Mutations in a minibinder against Drosophila Spaetzle

The binder covers a surface of strands and loops on the Drosophila melanogaster protein Spaetzle, where hydrophobic side chains lie among lysines and acidic residues. It is 67 residues long, with an N-terminal loop followed by two helices. All structures and changes in binding described here come from computation, not experiment.

Target sequence: VGGSDERFLCRSIRKLVYPKKGLRADDTWQLIVNNDEYKQAIQIEECEGADQPCDFAANFPQSYNPICKQHYTQQTLASIKSDGELDVVQNSFKIPSCCKCALKTGLEHHHHHH

Starting binder: GSEDDDYFGESEEAIDKAVDAYLKAFFALRKMKASGGGISKEEFERAKEALRKGMKLFQKLMKKAAQ

In silico complex, binder last:
Amino acid sequence: VGGSDERFLCRSIRKLVYPKKGLRADDTWQLIVNNDEYKQAIQIEECEGADQPCDFAANFPQSYNPICKQHYTQQTLASIKSDGELDVVQNSFKIPSCCKCALKTGLEHHHHHH
Amino acid sequence: GSEDDDYFGESEEAIDKAVDAYLKAFFALRKMKASGGGISKEEFERAKEALRKGMKLFQKLMKKAAQ
Repeated sequence: VGGSDERFLCRSIRKLVYPKKGLRADDTWQLIVNNDEYKQAIQIEECEGADQPCDFAANFPQSYNPICKQHYTQQTLASIKSDGELDVVQNSFKIPSCCKCALKTGLEHHHHHH
Repeated sequence: GSEDDDYFGESEEAIDKAVDAYLKAFFALRKMKASGGGISKEEFERAKEALRKGMKLFQKLMKKAAQ
């Protein structure tokens, strides 16, 4: 149940997480420092239905294709260097940041199956 | 894909447990090194090699999970 007069076309969940692993921009996984003695909290926002039609998709003109898309941001976190040394280093990780309803304009010239 | 994935949650419980074990071992060993602890040079090097192998396995498992 919403608590405001506005309604977003894509449903999402915001949560505070303490990740122990994460994906870097080059698509490599690395371990993130999070334990009882050192905590790195980050706030994330994930689509509930990524790549699914936006709310009210049927009310859009037929030439549109409104799809919920997960967006990401970069965030620097203390992580573990993978070279076998006992070093903690800073790395930039790809973090879910928001969920947006996107209109795929390139699909206007192709047949639509949905 | 696993139906209970989230971005950080994970498709496999075994991967999560391995990550937890790795982080615990990593910081335990780092703490011993910093304190000048009572670990022999041979034991320290064996522990570092075990961590290195664990990291390689982690990377392999994450690649497979992404397929």

Each round mutates the baseline, the best design so far. Target residues are labelled as such, and all others belong to the binder.

In round 1, D20E+Y22H+L51Y is predicted to be deleterious. On the first helix, E20 keeps the salt bridge to target K20, while H22 still meets target L31 but loses the tyrosine's contact with target I80. On the second helix, Y51 reaches target G84 and L86. The smaller, more polar ring at position 22 may cover its hydrophobic patch less well.

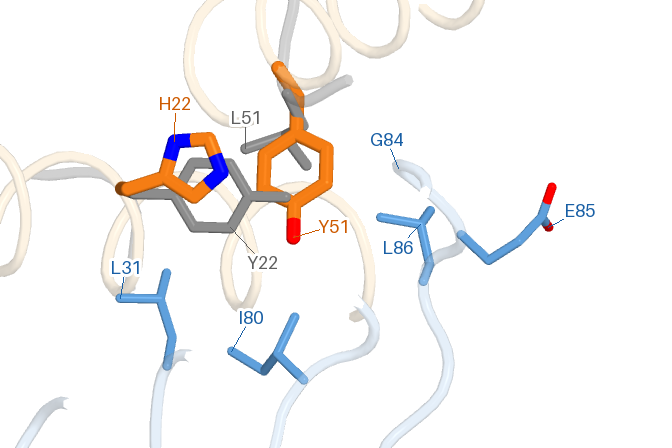
L51Y and Y22H near target L31, I80 and L86, with old side chains in gray, new ones in orange and target residues in blue. Each close-up shows one of several predicted models, with close polar atoms joined by dashes; the discussion ignores those that don't recur across predictions.

Round 2 tests L29W+M55H, which is predicted to be neutral. W29 rests against target L86 as the leucine did. H55 keeps the methionine's contacts with target L31 and S82 and adds a hydrogen bond to the target I80 backbone. Loop residues Y7 and F8 lose backbone hydrogen bonds, possibly offsetting that gain, and the baseline stands.

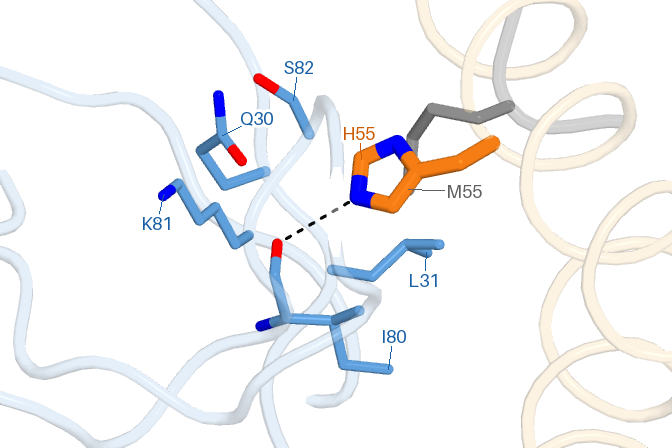
M55H beside target L31, I80 and S82.

With E10Y+F58H in round 3, computed binding goes down sharply, and the binder cannot be placed reliably. E10 only grazes target K21 in the baseline, whereas F58, on the second helix, lies against target K21, W29, Q30 and L31. Losing that large nonpolar ring is the likelier cause.

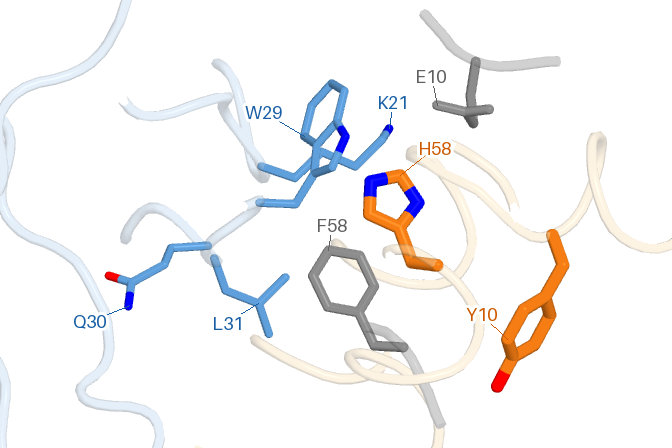
F58H and E10Y, laid onto the earlier pose, with target K21, W29, Q30 and L31.

Round 4 brings D5E+Y7G+M32A, which is expected to be a stronger binder and becomes the baseline. Positions 5 and 32 have no consistent target contact before or after. G7 gives up the tyrosine's hydrogen bonds and its packing against target Y72, K94 and P96. D6 no longer sits near the like charge of target E46, but that also happens in rounds 1 and 2 without benefit. Glycine may let the loop settle differently, though the contacts do not explain the gain.

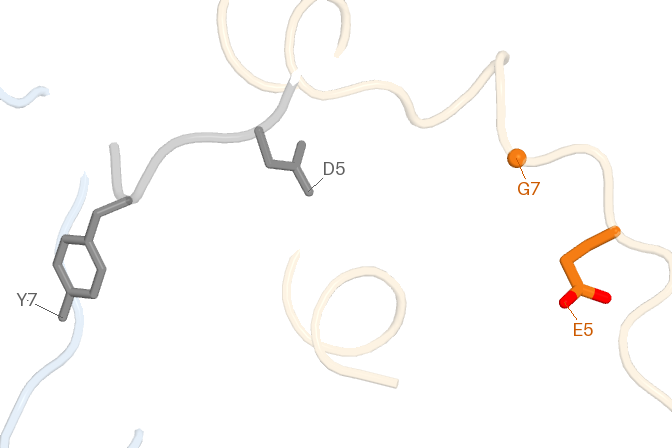
Y7G and D5E, with the old binder laid onto the new pose and no target residue close enough to draw.

M55W+M62F, in round 5, is predicted to bind more weakly. Both rings keep the methionines' contacts on the second helix, with W55 adding target W29 and F62 adding target L31. However, Y22 loses target I80, and I15 and D16 lose target K21. The added bulk may push the first helix out of position.

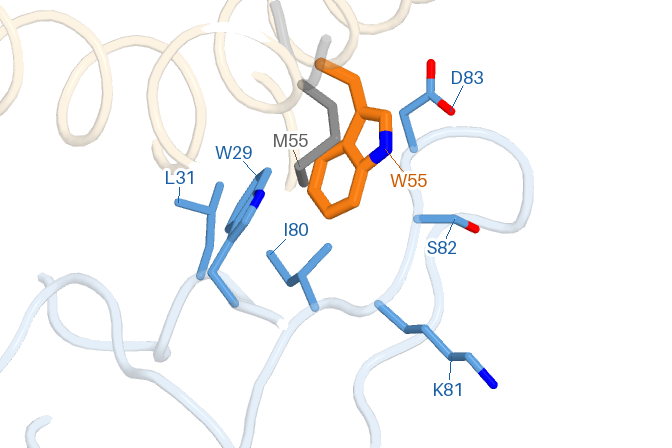
M55W near target W29, L31 and S82.

In round 6, L23A+F44A+K48S is predicted to be strongly deleterious, and no dependable complex emerges. In the baseline, L23 lies against target K20 and L31, F44 covers target L86, and K48 only brushes target G84. Trimming these side chains probably removes hydrophobic support from both helices at once.

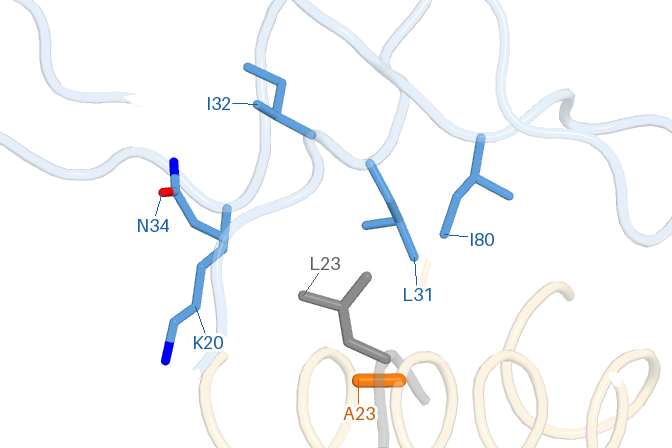
L23A, laid onto the earlier pose, near target K20, L31 and I80.

Computed binding goes down with I15W+F44I in round 7. W15 meets target K21 as the isoleucine did, but neighbouring D16 loses its salt bridge to that lysine. I44 no longer holds target L86, perhaps because a short side chain branched near the backbone lacks the reach.

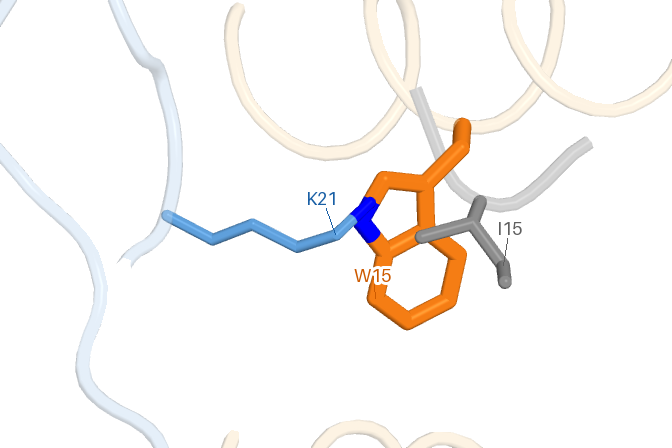
I15W beside target K21.

Round 8, I15Y+Y22V+F58E, is expected to be a far weaker binder, and its placement is uncertain. The mutations alter the contact with target K21 at position 15 and remove both aromatic rings that flank target L31. A charged glutamate seems especially ill suited to the largely nonpolar site of F58.

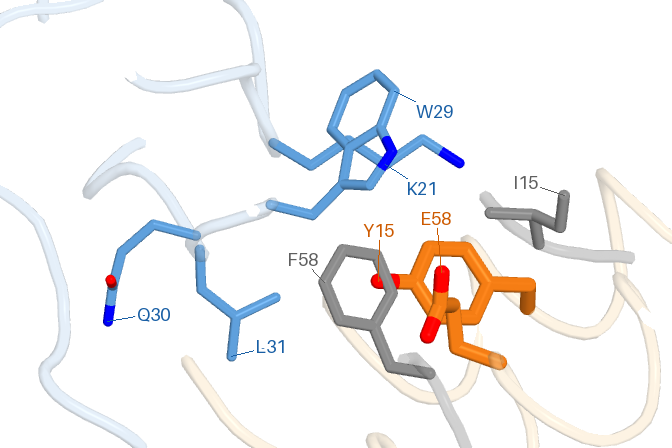
F58E and I15Y with target K21, W29, Q30 and L31.

V19W+F27E+R30A in round 9 is predicted to bind much more weakly, again without a trustworthy pose. In the baseline's first helix, V19 fits against target K20 and L31, F27 covers target V33, Y38 and V88, and R30 hydrogen-bonds to the target L86 backbone. Crowding, a charge on a nonpolar patch and the lost bond could each contribute.

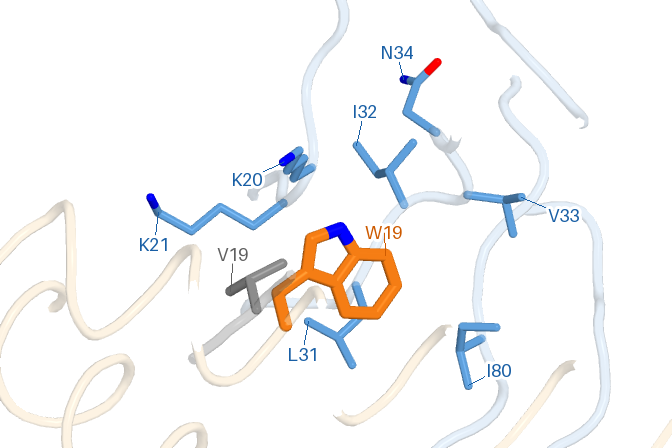
V19W near target K20, K21 and L31.

In round 10, E12N+L23F is predicted to be beneficial and is carried forward. Position 12 stays clear of the target. F23 keeps the leucine's contacts with target K20 and L31 and extends to target I32 and I80, suggesting that the ring fills spare hydrophobic space. F8 gains target V17, P19 and a backbone hydrogen bond with target K21. The improvement comes even though D16 and D20 lose their salt bridges.

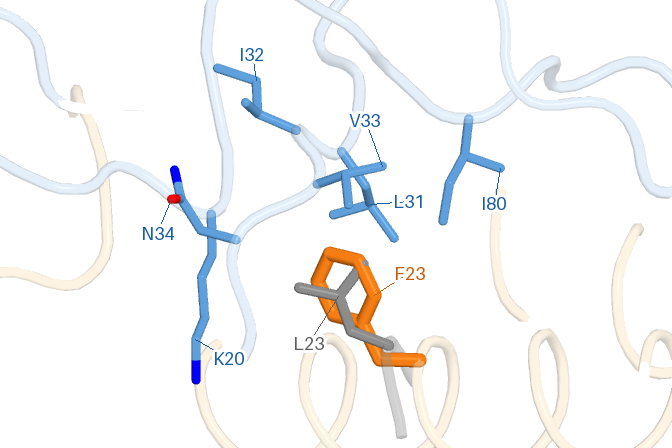
L23F among target K20, L31, I32 and I80.

Computed binding goes up with F44M+A66N in round 11, and this becomes the baseline. M44 retains the contact with target L86, which K48 now joins. At the end of the second helix, N66 reaches target W29, where alanine had no steady partner. Either the flexible methionine or the longer contact surface could account for the gain.

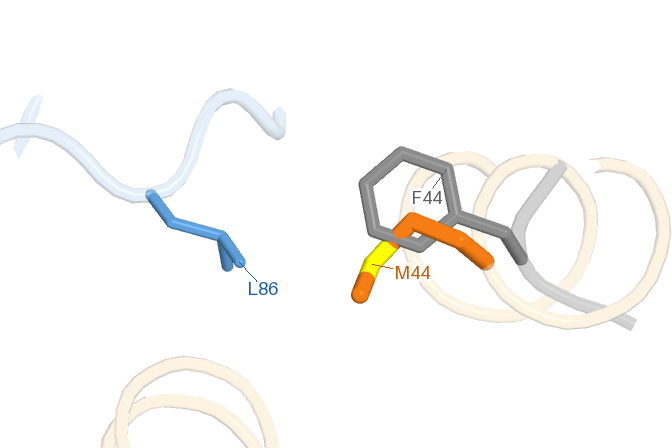
F44M beside target L86.

Round 12, F8D+S11A+Y22P, is predicted to be highly deleterious. F8 sits among target V17, P19, G22, I44, I95 and P96 in the baseline, and aspartate keeps none of these contacts. A11 loses only a marginal contact with target K21. P22 gives up target I80 and may distort the first helix, where F23 slips off target K20 and L31.

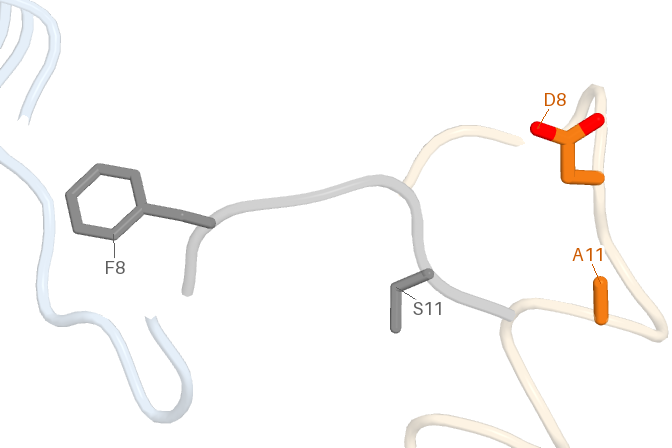
F8D and S11A, with the old binder laid onto the new pose and no target residue near enough to show.

G7Y+I15V, in round 13, is expected to be a weaker binder. V15 still touches target K21, and the restored Y7 meets target K15, I44 and E46. However, F8 loses target I44, and both D6 and F8 lose backbone hydrogen bonds. Together with round 4, this suggests that tyrosine at position 7 interferes with the seating of the loop.

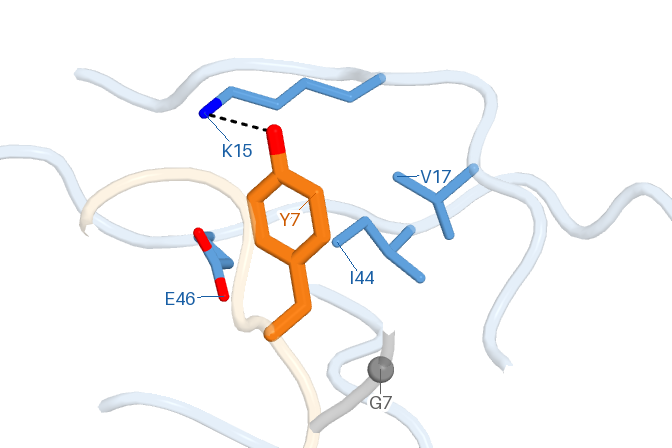
G7Y, with the old binder laid onto the new pose, near target K15, V17, I44 and E46.

In round 14, V19L+M55K sends computed binding steeply down, leaving no reliable binding geometry. Both original residues touch target L31, and M55 also meets target S82. Leucine may crowd the space that valine fits, while lysine brings a charge up to a hydrophobic contact.

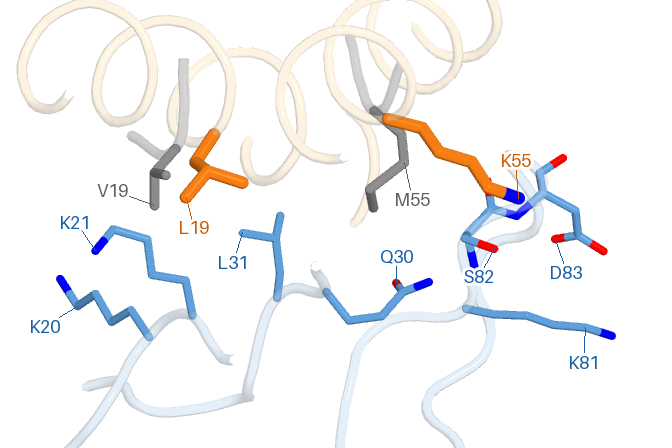
M55K and V19L, laid onto the earlier pose, around target K20, L31 and S82.

Y22R+M62Y in round 15 is predicted to bind far more weakly. R22 loses target I80 and only skims target L31, while Y62 keeps target W29 but loses target K21. F8 also loses its hydrogen bonds to that lysine. Arginine appears to be a poor substitute for the ring, and a rigid aromatic at position 62 may fit less well than methionine.

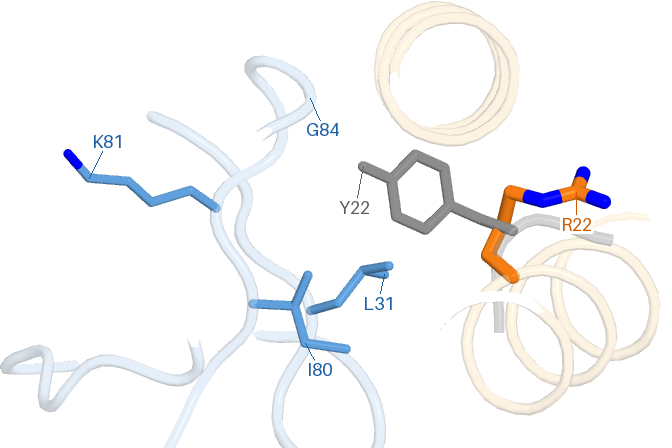
Y22R near target L31 and I80.

Round 16 tests E5K+D6Y+N66K, which is predicted to be deleterious. K5 loses a faint contact with target Y18, and Y6 shifts its backbone hydrogen bond from target K20 to K21. K66 loses target W29. The mutations also make the binder more positive, which may be unfavourable near these target lysines.

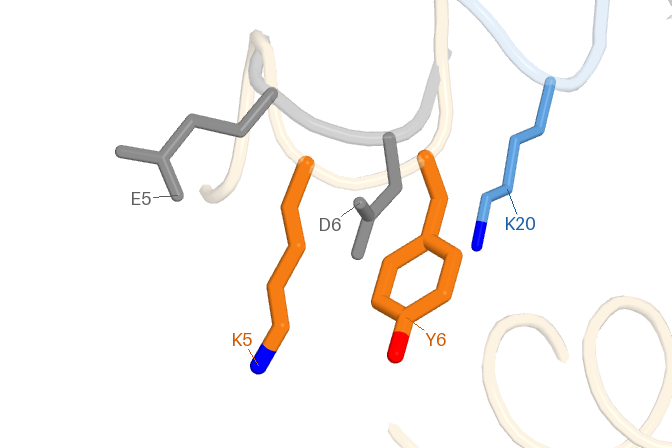
D6Y and E5K with target K20.

With D6E+M44L in round 17, computed binding is essentially unchanged, and the baseline is kept. E6 retains the negative charge and trades a backbone hydrogen bond with target K20 for one to target K21. L44 only just reaches target L86, so close packing there seems less important than round 7 alone would suggest.

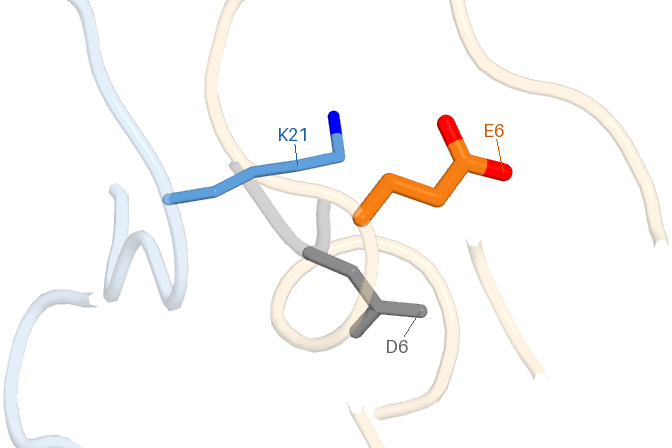
D6E beside target K21.

F58L+Q59E, in round 18, is expected to be a much weaker binder. L58 keeps only a slight contact with target L31 and loses target K21, W29 and Q30. E59 exchanges the hydrogen bond to the target W29 backbone for one to target S82, and the loop loses backbone bonds too. Hydrophobicity alone appears insufficient at position 58, although Q59E may share the cost.

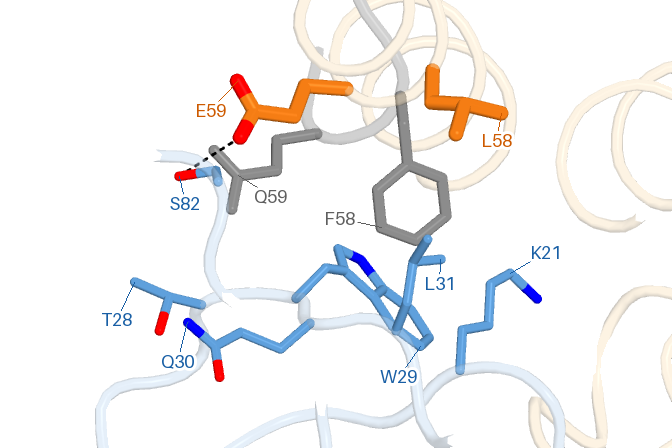
F58L and Q59E near target K21, W29, L31 and S82.

The best design is the round 11 baseline, carrying D5E+Y7G+E12N+L23F+M32A+F44M+A66N. It is predicted to bind far more tightly than the starting binder, with a confidently modelled interface.

Final binder: GSEDEDGFGESNEAIDKAVDAYFKAFFALRKAKASGGGISKEEMERAKEALRKGMKLFQKLMKKANQ

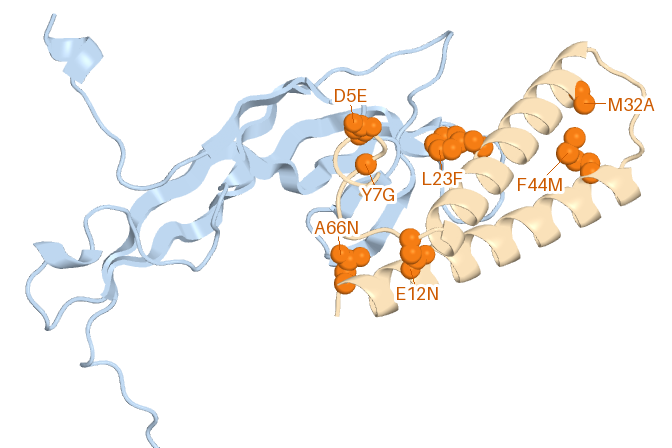
The final complex, with the target in pale blue, the binder in pale orange and side chains that differ from the start as orange spheres.

Every round changes several residues, so the preferences at individual positions are inferences. The predictions favor an aromatic cluster around target L31 and I80, formed by Y22, F23 and F58, with a compact V19 and flexible M55 alongside. In the loop, they favor F8 in the hydrophobic site by target V17, I44 and I95, glycine at position 7, and backbone hydrogen bonds to target K20 and K21. I15 also rests against target K21.

At the edges, the favored design meets target W29 with Q59, M62 and N66, and target V33 with F27. It surrounds target L86 with F26, L29, R30 and M44, where leucine appears tolerable at position 44. The salt bridges from D16 and D20 seem dispensable. The predictions argue against replacing Y22 or F58, enlarging V19, shrinking F23, putting aromatic rings at position 62, or placing charged side chains on the hydrophobic patches.